A protein surface that mixes greasy side chains, charged groups and exposed backbone sets a binder a chemical problem: how to cover the nonpolar parts without leaving buried polar groups short of partners. The site here, on a bacterial DUF5678 domain-containing protein, is such a surface, and the binder is a nanobody. Nothing has been measured at the bench; all structures and binding effects are computed predictions.

Target sequence: MRDSRWDPADTVKCEQIWKEYQQQHDLSARYGQTAGIDPKTGRIWFGESIRDVVNQREAEGLKSPLFFERVGHETYYLKGGRR

Starting nanobody: EVQLVESGGGLVQPGGSLRLSCAASGFTFSSFFVIGWVRRAPGKGEELVARIFTDDGSTYYADSVKGRFTISADISKNTAYLQMNSLRVEDTAVYYCARGAVATEDGLYPDIWGQGTLVTVSS

Predicted structure:
């Protein structure tokens, strides 16, 4: 049986993992980086891009899919001028 | 709520062109980088047609559409596009916009799909 399918619940788990990680860690030095989250292990890779993270995973022999988030970006930002 | 809404499908003759649009809501392309187009022809499985990583702009195309289709994204409009040129009868399918997980540069594991838009290529 192939173990390559992605369950919508895996996305929810990744979002929870990512939320908790951001609450527990200062990510200011990584602002703008790409994070890849593995819902099964809870492990997170950081890189300059999705391709960078994929290359890191390949170097470790890992082939499971990751959910990707941008470090330090909100879903929307409400912009008010400050002048 | 996260949604993807496709538009732009229709009936077109072989050799014609269509432009599909995919408007995202509930997330932004600046915060989630992986968007693609998957098609399903009658009686056939799913085929990843194209995907874009919006963090570096890199693209992937299935061999069946290379040189004819172009994926793009407009971050400011939170919308992805698929420009389809030189359409063939075998391009007839329902086209879905999708986001999802990635294991390799040439794949997409969708977690959210649009409703689909039908493209019919027929003389």
């Amino acid at each position: 049986m192939r173990d390559s399918r992605w369950d919508p619940a895996d996305t929810v788990k990744c979002e929870q993992i990512w939320k908790e990680y951001q609450q527990q860690h200062d990510l200011s030095a990584r602002y703008g980086q790409t994070a890849g989250i593995d819902p099964k292990t809870g492990r997170i890779w950081f890189g300059e891009s999705i391709r960078d993270v994929v290359n890191q995973r390949e170097a470790e022999g890992l082939k499971s899919p990751l959910f990707f988030e941008r470090v330090g970006h909100e879903t929307y930002y409400l912009k008010g001028g400050r002048r | 709520e996260v949604q993807l809404v496709e538009s732009g499908g229709g009936l077109v003759q072989p050799g014609g062109s269509l432009r599909l649009s995919c408007a995202a809501s509930g997330f932004t392309f600046s915060s989630f980088f992986v968007i693609g187009w998957v098609r399903r022809a009658p009686g056939k499985g799913e085929e990843l047609v194209a995907r874009i990583f919006t963090d570096d702009g890199s693209t992937y195309y299935a061999d069946s559409v290379k040189g004819r289709f172009t994926i793009s994204a407009d971050i400011s409009k939170n919308t992805a596009y698929l420009q389809m040129n030189s359409l063939r009868v075998e391009d007839t399918a329902v086209y879905y916009c999708a986001r999802g997980a990635v294991a390799t540069e040439d794949g997409l594991y969708p977690d959210i799909w649009g409703q689909g838009t039908l493209v019919t290529v027929s003389s």

Numbering runs sequentially along each chain, not by an antibody scheme. Every edit is made to the binder, and each design is compared with the parent sequence, the best one so far.

Is F32Y with D56G worth making? Probably not; binding is predicted to fall. In the parent sequence, F32 of CDR1 rests against target F67, while D56 of CDR2 only grazes target S49 and R51. The new design has no reliable pose. An added hydroxyl may suit that nonpolar contact poorly, or glycine may loosen CDR2.

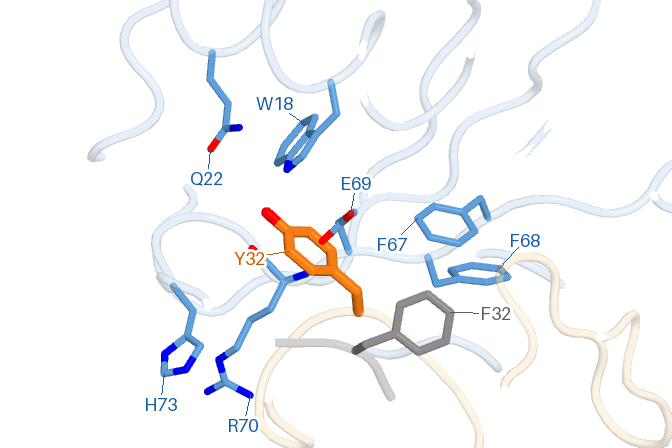
F32Y laid onto the parent pose near target F67 and H73, with the old side chain gray, the new one orange and target residues blue. The close-ups each come from a single predicted structure, whose polar contacts are dashed; the text counts only contacts that most of the models share.

Is binding impaired by T28S with D55K? Yes, severely, the prediction says. Binder T28 merely brushes target H73, but D55 lies against target S49 and I50 and hydrogen-bonds to the I50 backbone. Lysine's side chain cannot accept such a bond, which may explain why no convincing complex emerges.

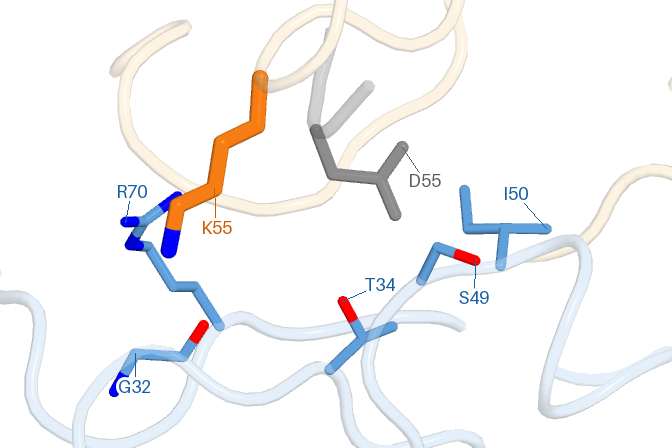
D55K overlaid on the parent pose beside target S49 and I50.

Would F33D, D55Y and T104W together be expected to raise or lower binding? Lower it, most likely by a lot. Binder F33 covers target T34, I50, E69 and R70, while T104 has no stable partner. The design cannot be placed reliably; burying a carboxylate at 33 and removing one at 55 are both plausible costs.

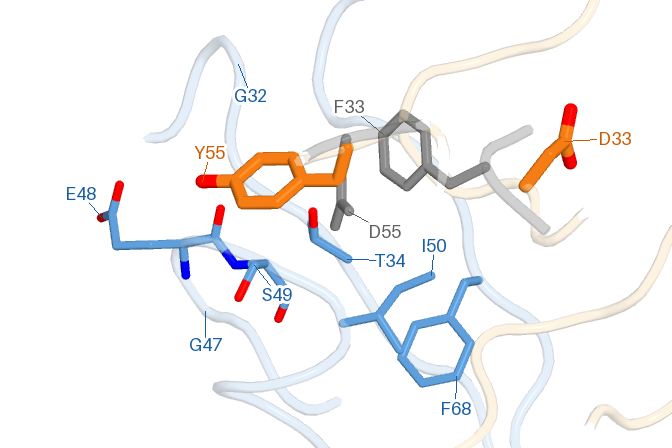
D55Y and F33D laid onto the parent pose near target T34, S49 and I50.

How would F27Y with Y109H change the interaction? It is predicted to weaken it greatly. Binder F27 hardly reaches target Y76, whereas Y109 of CDR3 sits on target S4, W6 and P65. The smaller, more polar histidine may cover that patch poorly, though the new pose is too uncertain to show it.

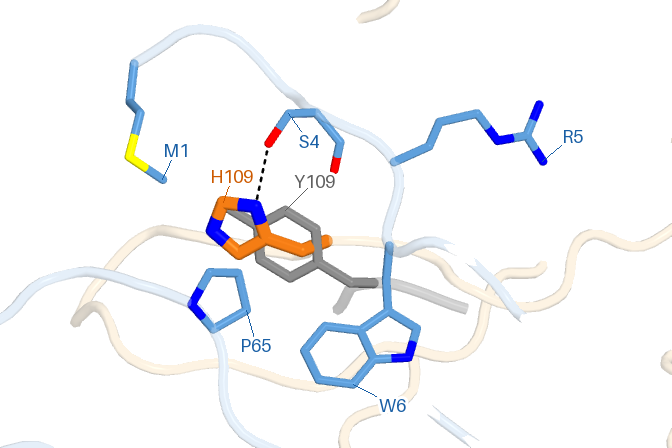
Y109H with target S4, W6 and P65.

Does F33T with D56H favour binding or disfavour it? It strongly disfavours predicted binding, and leaves no dependable pose. Threonine probably cannot replace the phenyl ring's broad contact around target T34 and I50, although histidine at the lightly engaged position 56 may share the blame.

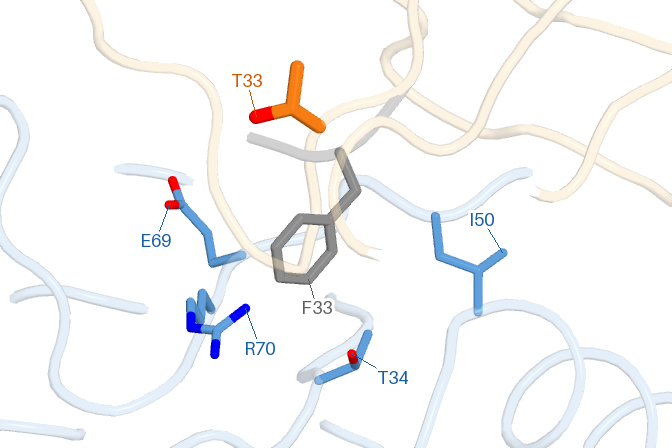
F33T overlaid on the parent pose among target T34, I50, E69 and R70.

Is D55S with Y109P worth making? Probably not; a steep fall in binding is predicted, with no settled pose. Serine may be too short to keep the hydrogen bond to target I50, and proline removes the aromatic ring from target W6 and P65 while constraining the loop.

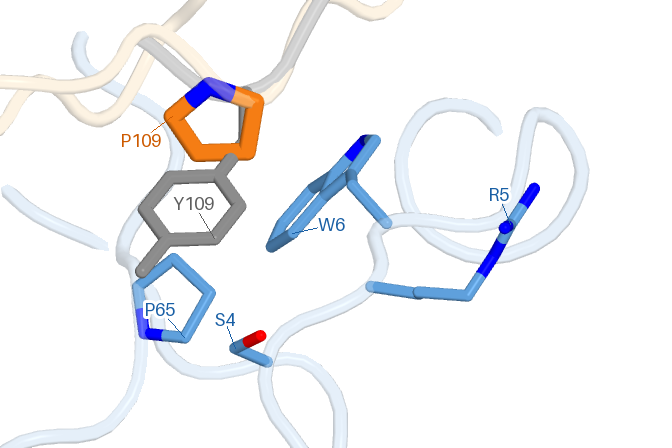
Y109P laid onto the parent pose by target S4, W6 and P65.

Is binding impaired by A101M with E105S? Not at all; it is predicted to be greatly enhanced. Where A101 touched target W6, M101 lies on target F67 and forms a backbone-to-backbone hydrogen bond with F68. Position 105 trades contact with target R51 for a hydrogen bond to E58. The pose shifts, bringing binder F32 onto target T34, I50 and F68 as binder F33 leaves target I50 and R70. More nonpolar contact and backbone pairing plausibly help, but neither edit can be credited alone. Both enter the parent sequence.

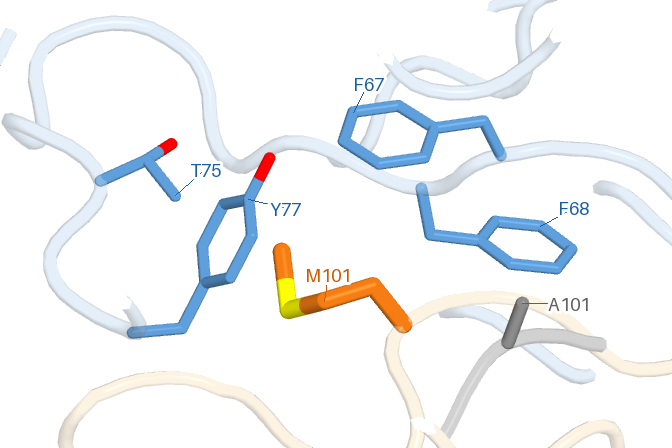
A101M near target F67 and F68, with the old binder laid onto the new pose.

Relative to this parent sequence, would T54L with D106T raise or lower binding? Neither; predicted binding stays about the same. Neither position holds a lasting contact before or after. The pose moves and binder F32 loses target T34, I50 and F68, suggesting those contacts are dispensable. The edits are not kept.

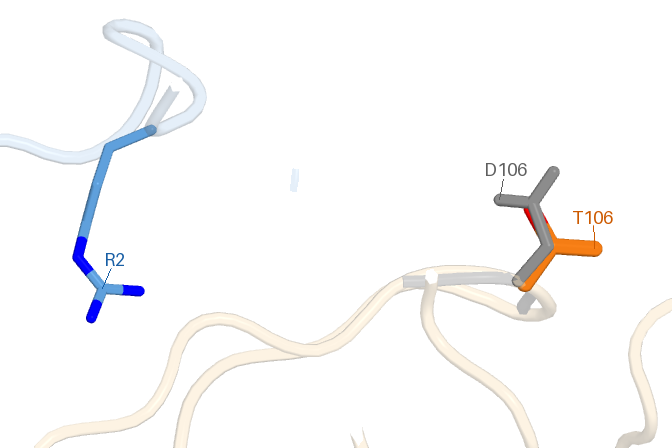
D106T with target R2.

How would V102W, T104Y and L108I change the interaction? They are expected to weaken it sharply. Binder V102 nestles among target W6, P65 and F67, T104 meets target P65, and L108 has no regular contact. No trustworthy pose results, perhaps because bulky rings crowd a place that small branched side chains fit.

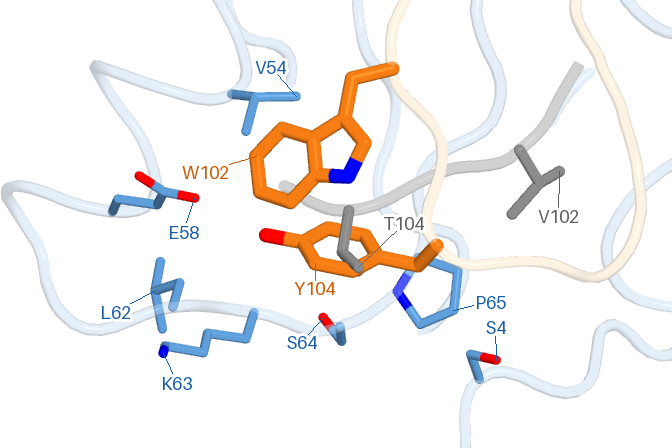
T104Y and V102W near target V54, E58 and P65.

Does M101R with V102L favour binding or disfavour it? It heavily disfavours it in the prediction, and the binder's placement becomes uncertain. Arginine brings a charge to where methionine lay on target F67, and leucine may fit less well than valine between target W6, P65 and F67.

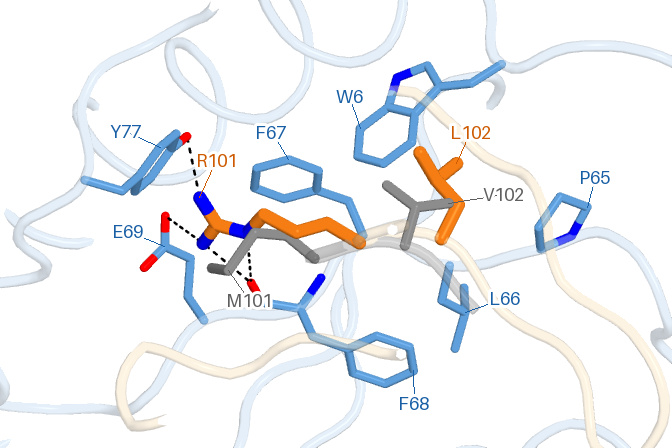
M101R and V102L with target W6, P65, F67 and F68.

Are S31D, F32V and F33P worth making together? Probably, yes; a gain in binding is predicted. V32 gives up the phenylalanine's broad contacts, but in a shifted pose P33 settles against target I50, F68 and Y76, where F33 only skimmed Y76. Position 31 stays peripheral, moving from target H73 to E74, T75 and Y76. Binder S30 gains a backbone hydrogen bond with target Y76 and contact with Y77. Proline may hold CDR1 in a helpful shape, though its effect is not isolated. All three edits are carried forward.

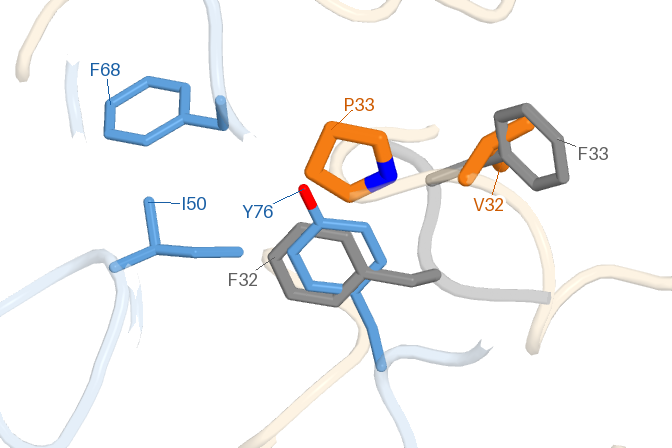
F32V and F33P near target I50, F68 and Y76, with the old binder laid onto the new pose.

Is binding impaired by F53L with D106Y? Yes, the predicted loss is large. Binder F53 spans target I50 and R51, while leucine reaches only I50, and position 106 loses a backbone hydrogen bond to target R2. Binder A103 gains target F68, but binder S30 and Y109 lose target Y77 and R5 respectively. Thinner coverage of the target helix may be part of the cost.

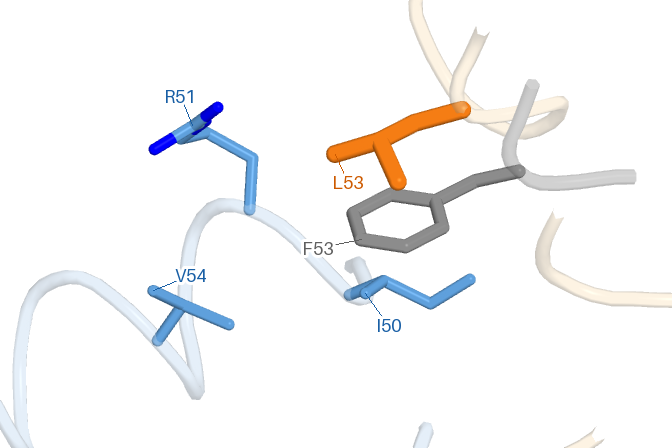
F53L beside target I50, R51 and V54.

Would D55N, D56G and G57A be expected to raise or lower binding? Lower it, most likely, and by a wide margin. In the parent sequence, D55 hydrogen-bonds to the target I50 backbone, D56 now forms a salt bridge with target R51, and G57 just grazes target R83. The design finds no clear pose, possibly because both negative charges are gone.

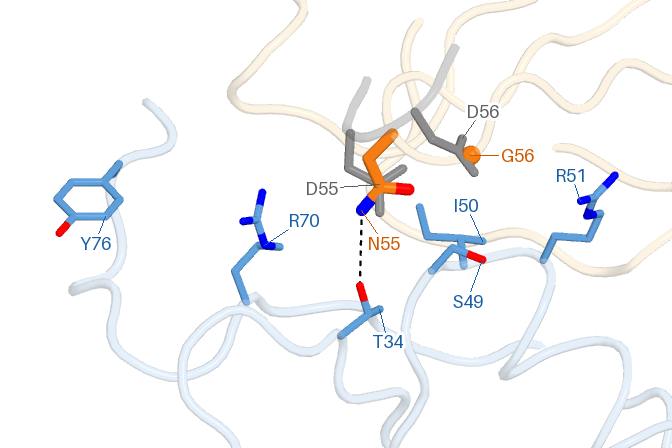
D55N and D56G with target S49, I50 and R51.

How would S30M with Y109M change the interaction? It would weaken it, by the model's estimate. M30 keeps target Y77 but loses T75 and the backbone hydrogen bond with Y76. M109 still meets target R5, W6 and P65, exchanging S4 for D3. The lost bond, or a flexible chain in place of a flat ring, could be responsible.

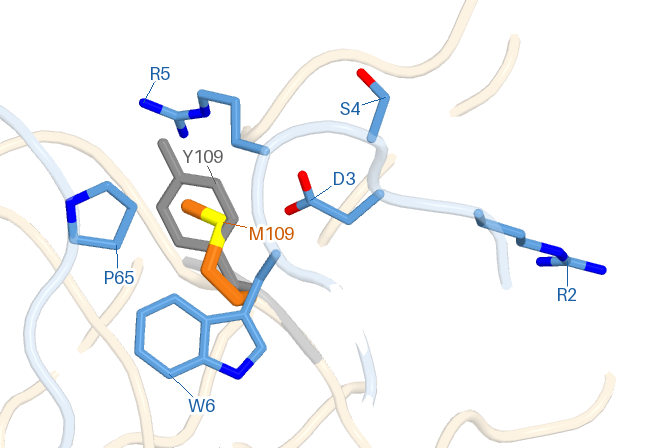
Y109M among target D3, R5, W6 and P65.

Does S105D with Y109W favour binding or disfavour it? It favours predicted binding. D105 replaces the hydrogen bond to target E58 with a salt bridge to target R51. W109 keeps target W6 and P65 but not S4 and R5, and binder V102 loses target P65. The ion pair and broader ring may outweigh the like charges now close together: binder D105 near target E58, and the binder's own R51 near target R51. Both edits are kept.

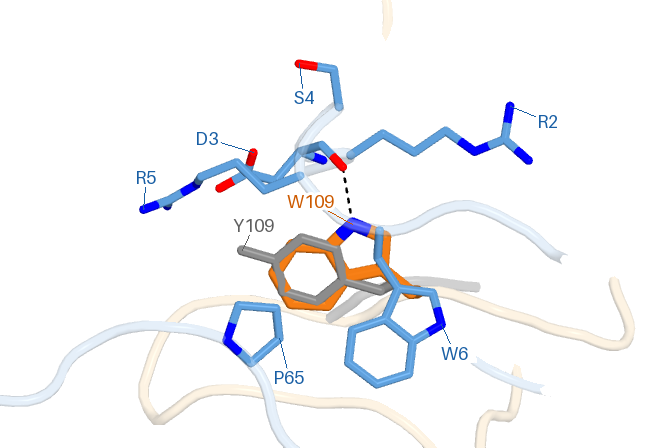
Y109W with target S4, R5, W6 and P65.

Is T104I with W109L worth making? Probably not; binding is predicted to drop a long way. I104 still touches target P65, L109 retains target W6 and P65 and adds D3, and binder E46 gains target M1. These contacts do not explain the drop, though leucine does lack tryptophan's flat face.

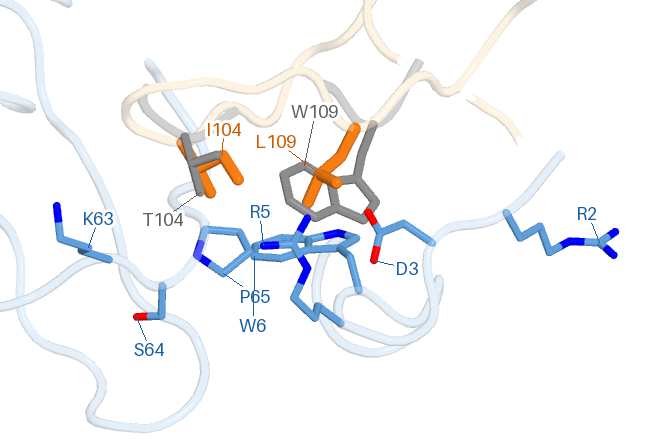
W109L and T104I near target D3, W6 and P65.

Is binding impaired by M101V, D105E and W109Y? Yes, computed binding is much weaker. The pose shifts, yet each position keeps its target partners: F67 and F68 for 101, R51 and the nearby E58 for 105, and W6 and P65 for 109. The contacts alone give no explanation; side-chain length and shape may matter.

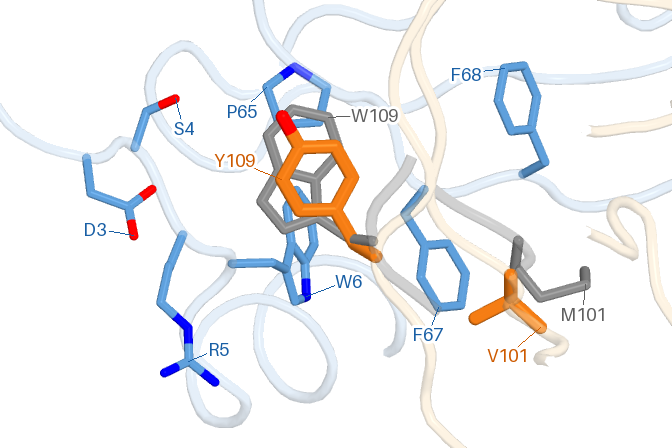
W109Y and M101V with target W6, P65, F67 and F68.

The best design overall carries S31D, F32V, F33P, A101M, E105D and Y109W relative to the start. It is predicted to bind far better than the starting nanobody, and its interface is modelled with confidence.

Final sequence: EVQLVESGGGLVQPGGSLRLSCAASGFTFSDVPVIGWVRRAPGKGEELVARIFTDDGSTYYADSVKGRFTISADISKNTAYLQMNSLRVEDTAVYYCARGMVATDDGLWPDIWGQGTLVTVSS

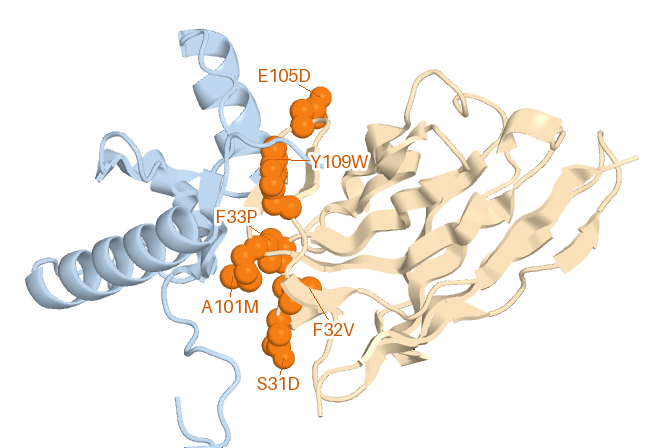
The whole final complex, with the target pale blue, the binder pale orange and side chains that differ from the start as orange spheres.

The predictions favour a CDR3 that fits closely over target W6, P65 and F67: a long nonpolar methionine at 101, compact side chains at 102 and 104, and a broad aromatic ring at 109. The backbones of binder M101 and A103 pair with target F68 and L66, and a short acid at 105 meets target R51. In CDR2 they favour F53 across target I50, R51 and V54, aspartate at 55 for the target I50 backbone, and S58 hydrogen-bonded to target R51. In CDR1 they favour proline at 33 against target I50 and F68, in the company of binder D31 and V32.

They argue against replacing binder D55, placing a polar side chain at 33 or a positive charge at 101, enlarging 102 and 104, and shrinking the rings at 53 and 109. Because every design combines edits, each of these preferences is an inference about a position and its companions.